# Minibinder substitutions against a Pseudomonas nuclear transport factor 2 family protein

The target is a nuclear transport factor 2 family protein from Pseudomonas.

Target sequence: MSQQENTKLALKYMGFLNTGEIDQALALASDDATFWHPLSGAVGKEELRITLKHAFGLMLTINNNVLSTTAEADRVSLELEFKADLSNGRTYENQYHFMFVIKDGKIHSLKEYVDSGPAKAAFF

Starting binder: GEDEDEDEDEEREQNMRAVYVHLLFPLAYLTEFLDDEELKERARELLEKLMESEDNPEAIREIVEEVRAVVRASDLPDKEEQMADIDGLEEKAQ

Predicted complex (target, then binder):
Amino acid sequence: MSQQENTKLALKYMGFLNTGEIDQALALASDDATFWHPLSGAVGKEELRITLKHAFGLMLTINNNVLSTTAEADRVSLELEFKADLSNGRTYENQYHFMFVIKDGKIHSLKEYVDSGPAKAAFF
Amino acid sequence: GEDEDEDEDEEREQNMRAVYVHLLFPLAYLTEFLDDEELKERARELLEKLMESEDNPEAIREIVEEVRAVVRASDLPDKEEQMADIDGLEEKAQ
């Protein structure tokens, strides 16, 4: 796929997350895709689905704002701002950098660079 | 522990870390949406216990089983889906 097509796939993934369509977002990833987070290390689709399902289930509002994209070869870098009002009365805010590796039209791996402190304060 | 292949030990450690991290949100969810006050308080206790158990595989496995019991006792409208999610985490904790 071209770098432009890879960028569109990454934005489609974020679009599904922005609407809470977790299964549709993960369908864009290969069956053996890995998802890295600083707290968990690399995990598979099932672990990520469980966390996204429950975290998004606590969100009353979701606002993803993609700030920039950069693509080279099979990689796409996204910067975004995230804000969610939570059912517990708190607000979660954070800034993310996502590094996608895309192979054969599917997300092969995704690294999520984020400060884990805000989530601990908001959700737990 | 057992004298096992280093790759298998690393995989088990990573699996338990993943279980630890990915059980936090189900527990936060249960603490918020359970109606029964005793079950809700139990979920809150388990969340606190989990947060103190980051590097303790036996405690994490015990917590997974206790979370399953809370869900089983509940009247959550999505109870079967919640049970399936916990089963997936338990498989990884093996």

All structures and binding effects here are model predictions, and experiments might show something different.

## E4L

Substituting leucine for E4, in the binder's first helix, leaves predicted binding about the same. Neither side chain makes steady contact with the target, so the added hydrophobic surface has nothing to engage. The starting design remains the current lead.

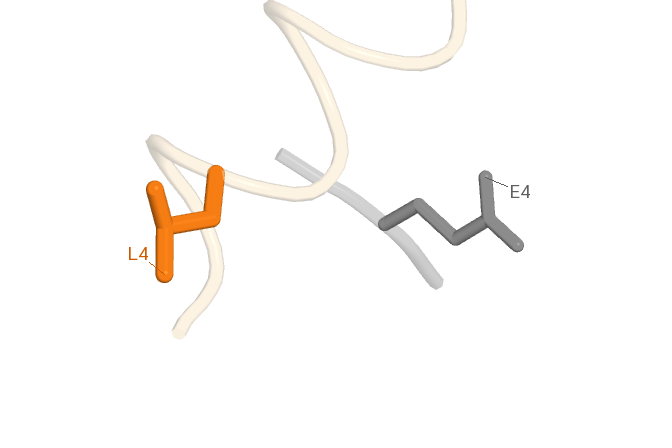
E4L, with the old binder overlaid on the new pose, the old side chain gray and the new one orange; target residues, blue in close-ups, are too distant to appear. Only one of the repeated predictions is pictured each time, with dashes for its possible hydrogen bonds; the discussion ignores those that don't recur across predictions.

## L89Y

L89Y, in the binder's fourth helix, brings a large predicted loss. Both residues rest against target I50, but elsewhere binder E32 loses contact with target S87, and binder D85 with target H54. The bulkier ring may fit poorly against I50 and shift the binder.

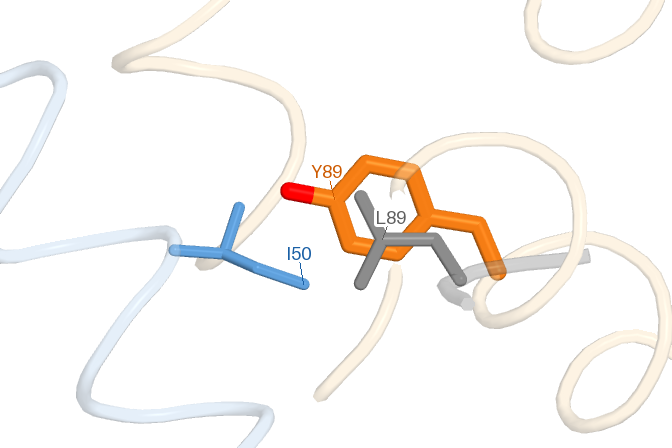
L89Y beside target I50.

## F25Q

The predicted effect of F25Q, in the first helix, is strongly negative. The phenylalanine sits against target T51, A55, F123 and F124, whereas the glutamine candidate has no reliable docked structure. A polar amide is probably a poor replacement for a ring in this largely hydrophobic patch.

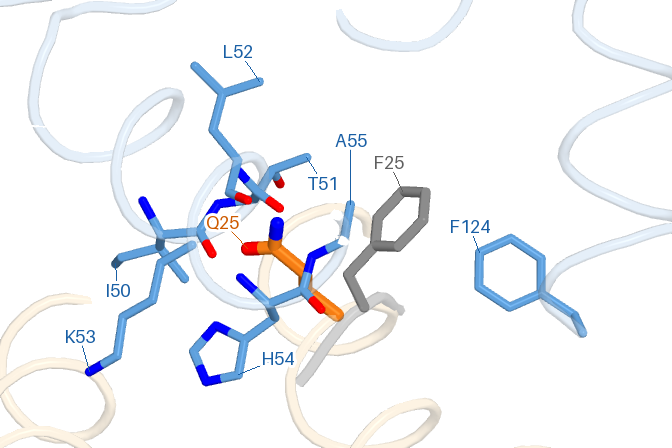
F25Q overlaid on the earlier pose, with target I50 through A55 and F124.

## L24I

L24I, also in the first helix, is predicted to diminish binding. Isoleucine keeps the leucine's contact with target F124, while binder F25 gains contact with target H54 and binder L47 with target F124. These contacts do not explain the loss, though isoleucine's branch near the backbone may suit the helix less well.

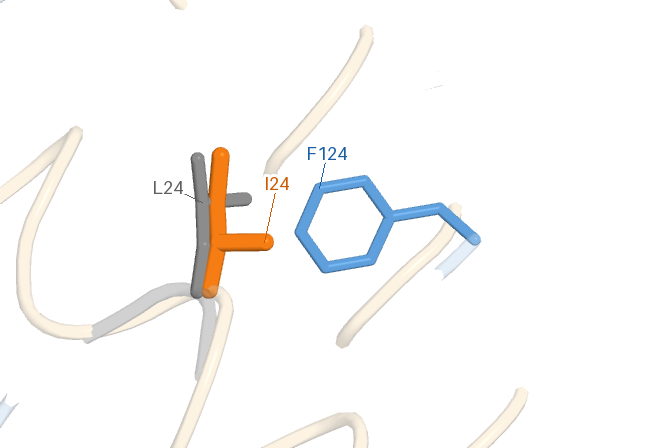
L24I beside target F124.

## E81F

For E81F, in the fourth helix, the predicted loss is large. The glutamate only grazes target K53, while phenylalanine lies against target I50, K53 and H54. However, binder H22 loses its hydrogen bond to the backbone of target E47, and binder Y29 and E32 lose contact with target G57 and S87, respectively. The ring may make room for itself at the first helix's expense.

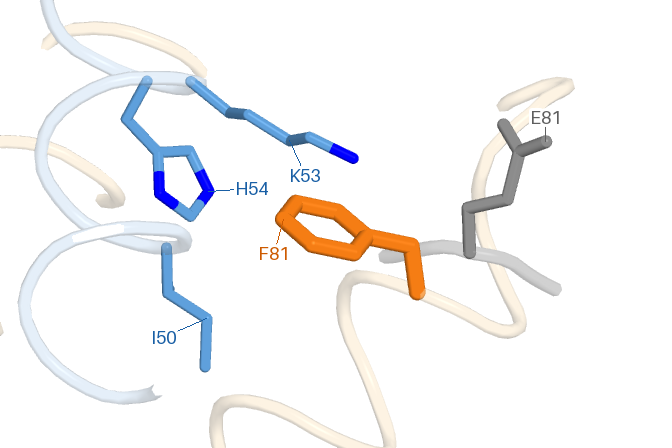
E81F with target I50, K53 and H54.

## Y29I

Y29I, in the first helix, is predicted to diminish binding sharply. Tyrosine lies against target H54 and G57, and with isoleucine the binder's placement becomes uncertain. Glycine has no side chain, so a flat ring can approach the target helix closely there, which a branched residue may be unable to imitate.

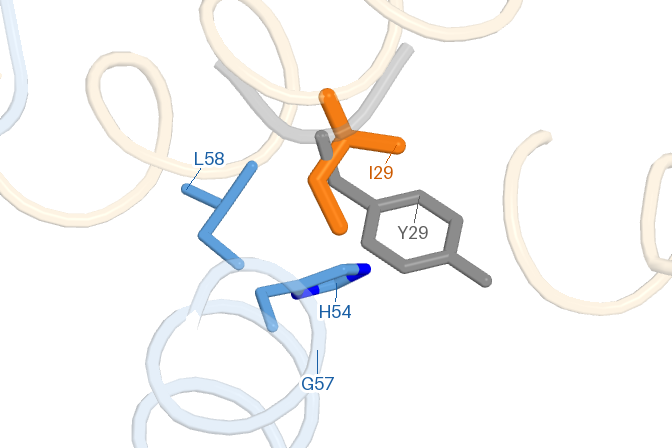
Y29I with target H54, G57 and L58.

## Y29L

Leucine at the same position, Y29L, also gives a large predicted loss. It keeps the contacts with target H54 and G57 and adds target L58. Binder F25 gains contact with target H54, but binder F33 loses target L58. Touching the same residues appears insufficient without tyrosine's shape or hydroxyl group.

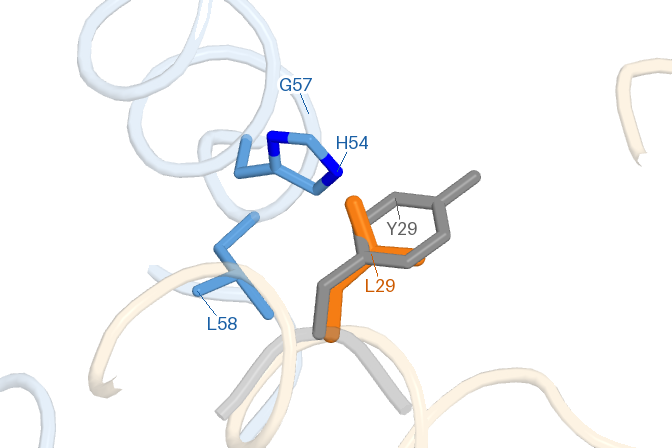
Y29L with target H54, G57 and L58.

## R17D

With R17D, in the first helix, the predicted effect is negative. Arginine lies along target L39 and S40, which the short aspartate hardly reaches. Binder F33 also loses target L58, and binder D85 loses target H54. Lost reach is a plausible cause, although the substitution reverses the charge too.

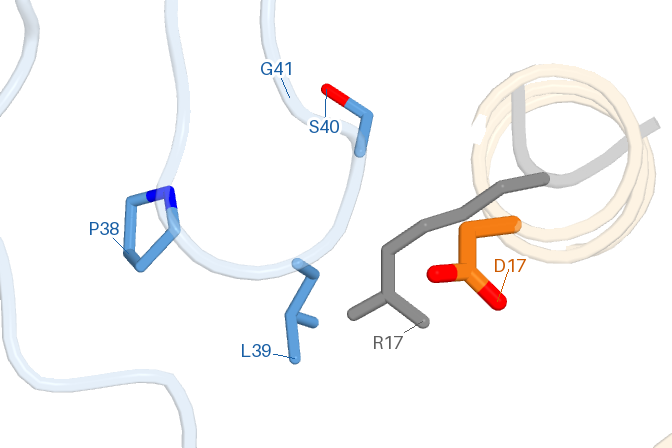
R17D with target P38, L39, S40 and G41.

## Y29D

A large predicted loss follows Y29D. The candidate has no dependable pose, and a small, charged side chain seems ill suited to covering target H54 and G57. Together with the isoleucine and leucine results, this suggests the site prefers tyrosine's broad ring. The starting design is still the current lead.

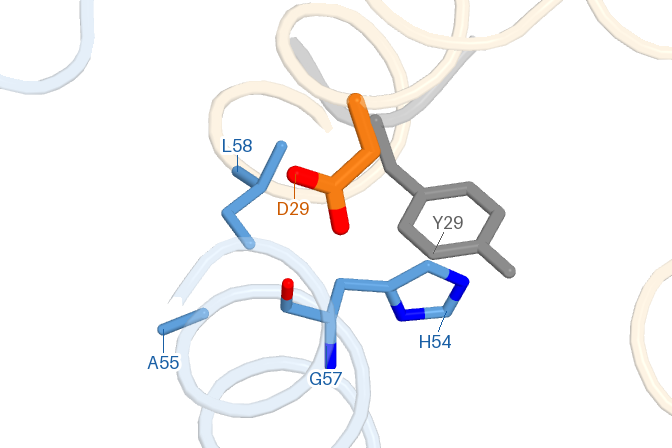
Y29D overlaid on the earlier pose, with target H54, A55, G57 and L58.

## H22A

H22A, in the first helix, is predicted to boost binding. Histidine contacts target V43 and E47 and hydrogen-bonds to target T51 and the E47 backbone, whereas alanine only brushes target E47, I50 and T51. Binder F25 gains contact with target H54 and binder L47 with target F124, but both also appear with L24I, so they cannot alone explain the gain.

The histidine may crowd the interface, or its hydrogen bonds may not repay the cost of burying a polar group. Alanine also favors helix formation. This candidate becomes the current lead.

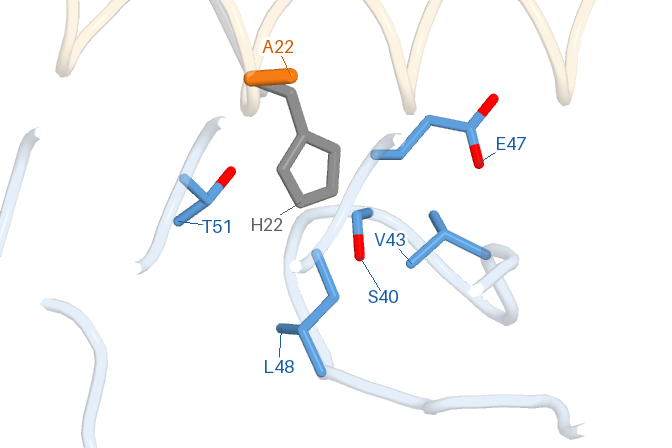
H22A with target S40, V43, E47, L48 and T51.

## D85Y

On the new lead, D85Y in the fourth helix has a strongly negative predicted effect. Aspartate forms salt bridges with target R49 and K53 and touches target I50, though it sits near the like-charged target E46. Tyrosine keeps only the I50 contact.

Binder D78 and E81 pick up salt bridges to target K53 and R49, respectively, but binder F25, E32 and L89 lose their respective contacts with target H54, S87 and I50. A compact acid appears to fit here better than a bulky ring.

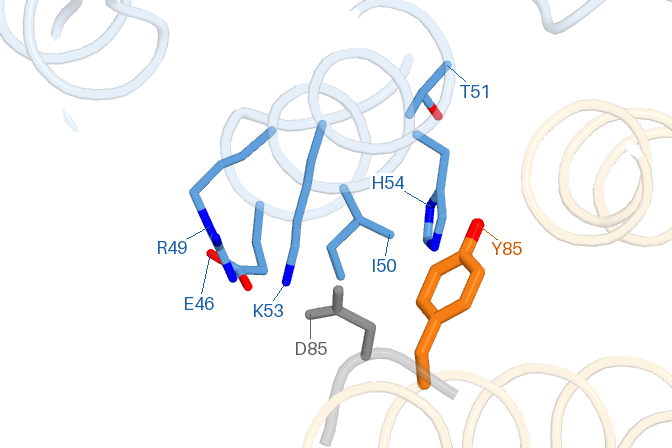
D85Y with target E46, R49, I50, T51, K53 and H54.

## P26I

P26I, in the first helix, yields a predicted gain. Proline touches target H54, and isoleucine extends that contact to target I50, although binder F25 loses target H54. The benefit may come from added hydrophobic packing, from restoring the backbone NH that proline denies a helix, or both. The current lead now carries H22A and P26I.

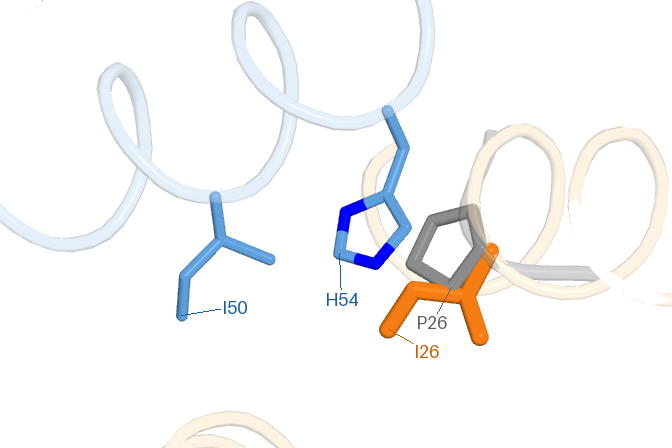
P26I with target I50 and H54.

## F33Y

Predicted binding is essentially unchanged by F33Y, in the first helix. The ring still meets target L58, and tyrosine adds contact with target G57 and a hydrogen bond to its backbone. That bond may merely replace one with water. The substitution is not kept.

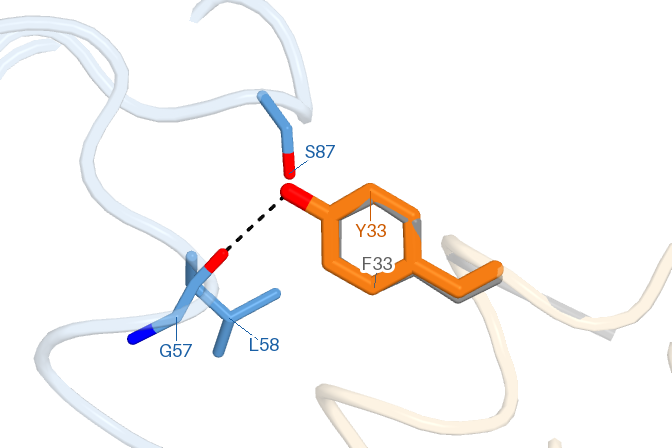
F33Y with target G57, L58 and S87.

## G88I

The predicted effect of G88I, in the fourth helix, is neutral. Glycine makes no lasting target contact, while isoleucine reaches target I50. Binder Q14 gains a hydrogen bond to the target S40 backbone and contact with target G41, and binder D85 is no longer close to target E46. Why these changes bring no benefit is unclear, and the current lead stands.

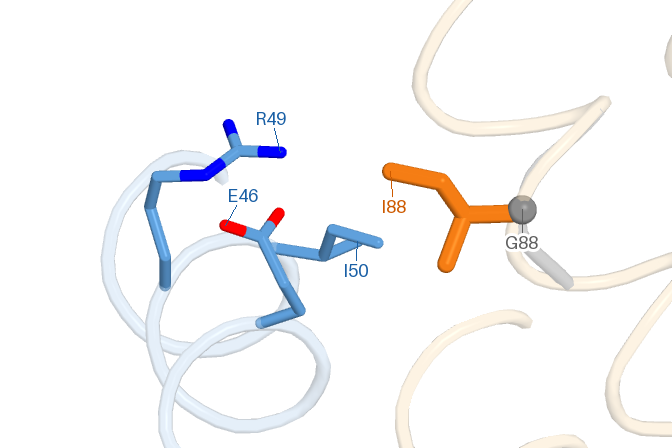
G88I with target E46, R49 and I50.

## V21I

V21I, in the first helix, gives neither a predicted gain nor a loss. Both residues sit against target L39 and S40, which seem to tolerate an extra carbon. Binder Q14 again engages target S40 and G41, while binder E32 loses target S87. Valine is retained.

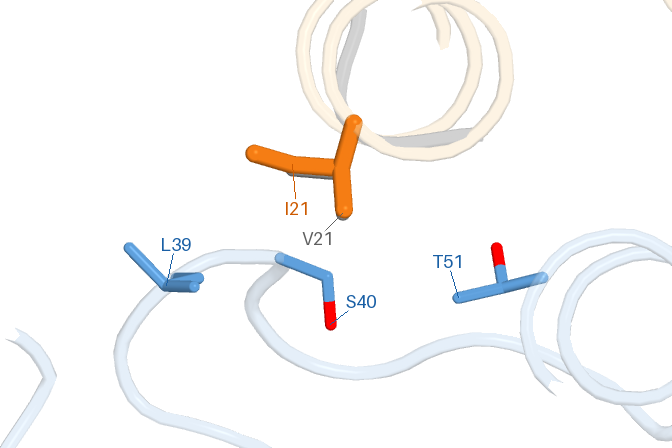
V21I with target L39, S40 and T51.

## A28V

With A28V, in the first helix, predicted binding holds about level. Valine keeps alanine's contact with target F124 and adds target L58. The extra packing may be offset by valine's weaker preference for helices, and the substitution is not carried forward.

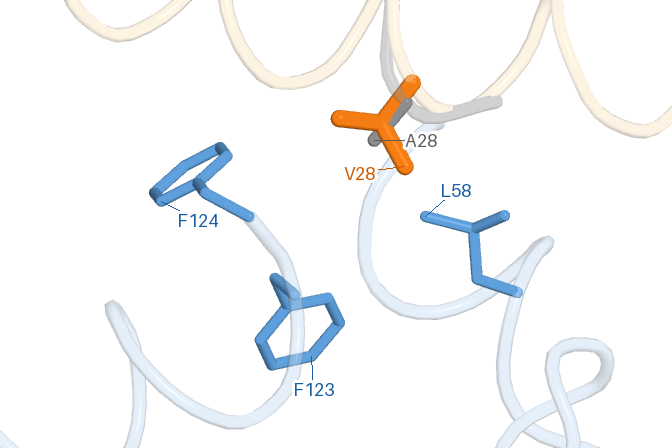
A28V with target L58, F123 and F124.

## Final design

The best design overall combines H22A and P26I. It shows a large predicted gain over the start, and its interface is modelled with confidence.

Final binder: GEDEDEDEDEEREQNMRAVYVALLFILAYLTEFLDDEELKERARELLEKLMESEDNPEAIREIVEEVRAVVRASDLPDKEEQMADIDGLEEKAQ

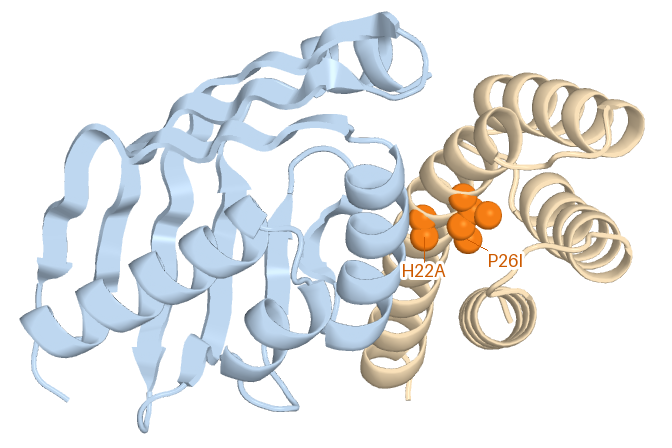
The final complex, with the target pale blue, the binder pale orange and the H22A and P26I side chains as orange spheres.

## What the target wants from a binder

The predictions favor a largely hydrophobic face on the binder's first helix, anchored by F25 against target T51, A55, F123 and F124, and by Y29 against target H54 and G57. Alanine is preferred to histidine at binder position 22, and isoleucine to proline at 26, where it meets target I50 and H54. Binder L24 suits target F124, and the long R17 reaches target L39 and S40. There is some freedom at binder positions 21 (valine or isoleucine), 28 (alanine or valine) and 33 (phenylalanine or tyrosine).

On the fourth helix, the models favor acids at 81 and 85, which pair with target R49 and K53 in the final design, and leucine at 89 against target I50. Binder Q82 hydrogen-bonds to target H54, binder K92 pairs with target E47, and the first helix's E32 touches target L58, S87 and N88, but these positions are untested.

The predictions argue against bulky rings at binder positions 81, 85 and 89, against giving up the rings at 25 and 29, and against aspartate at 17 or isoleucine at 24. Extra contacts alone are no assurance of stronger predicted binding, especially when established ones are lost elsewhere.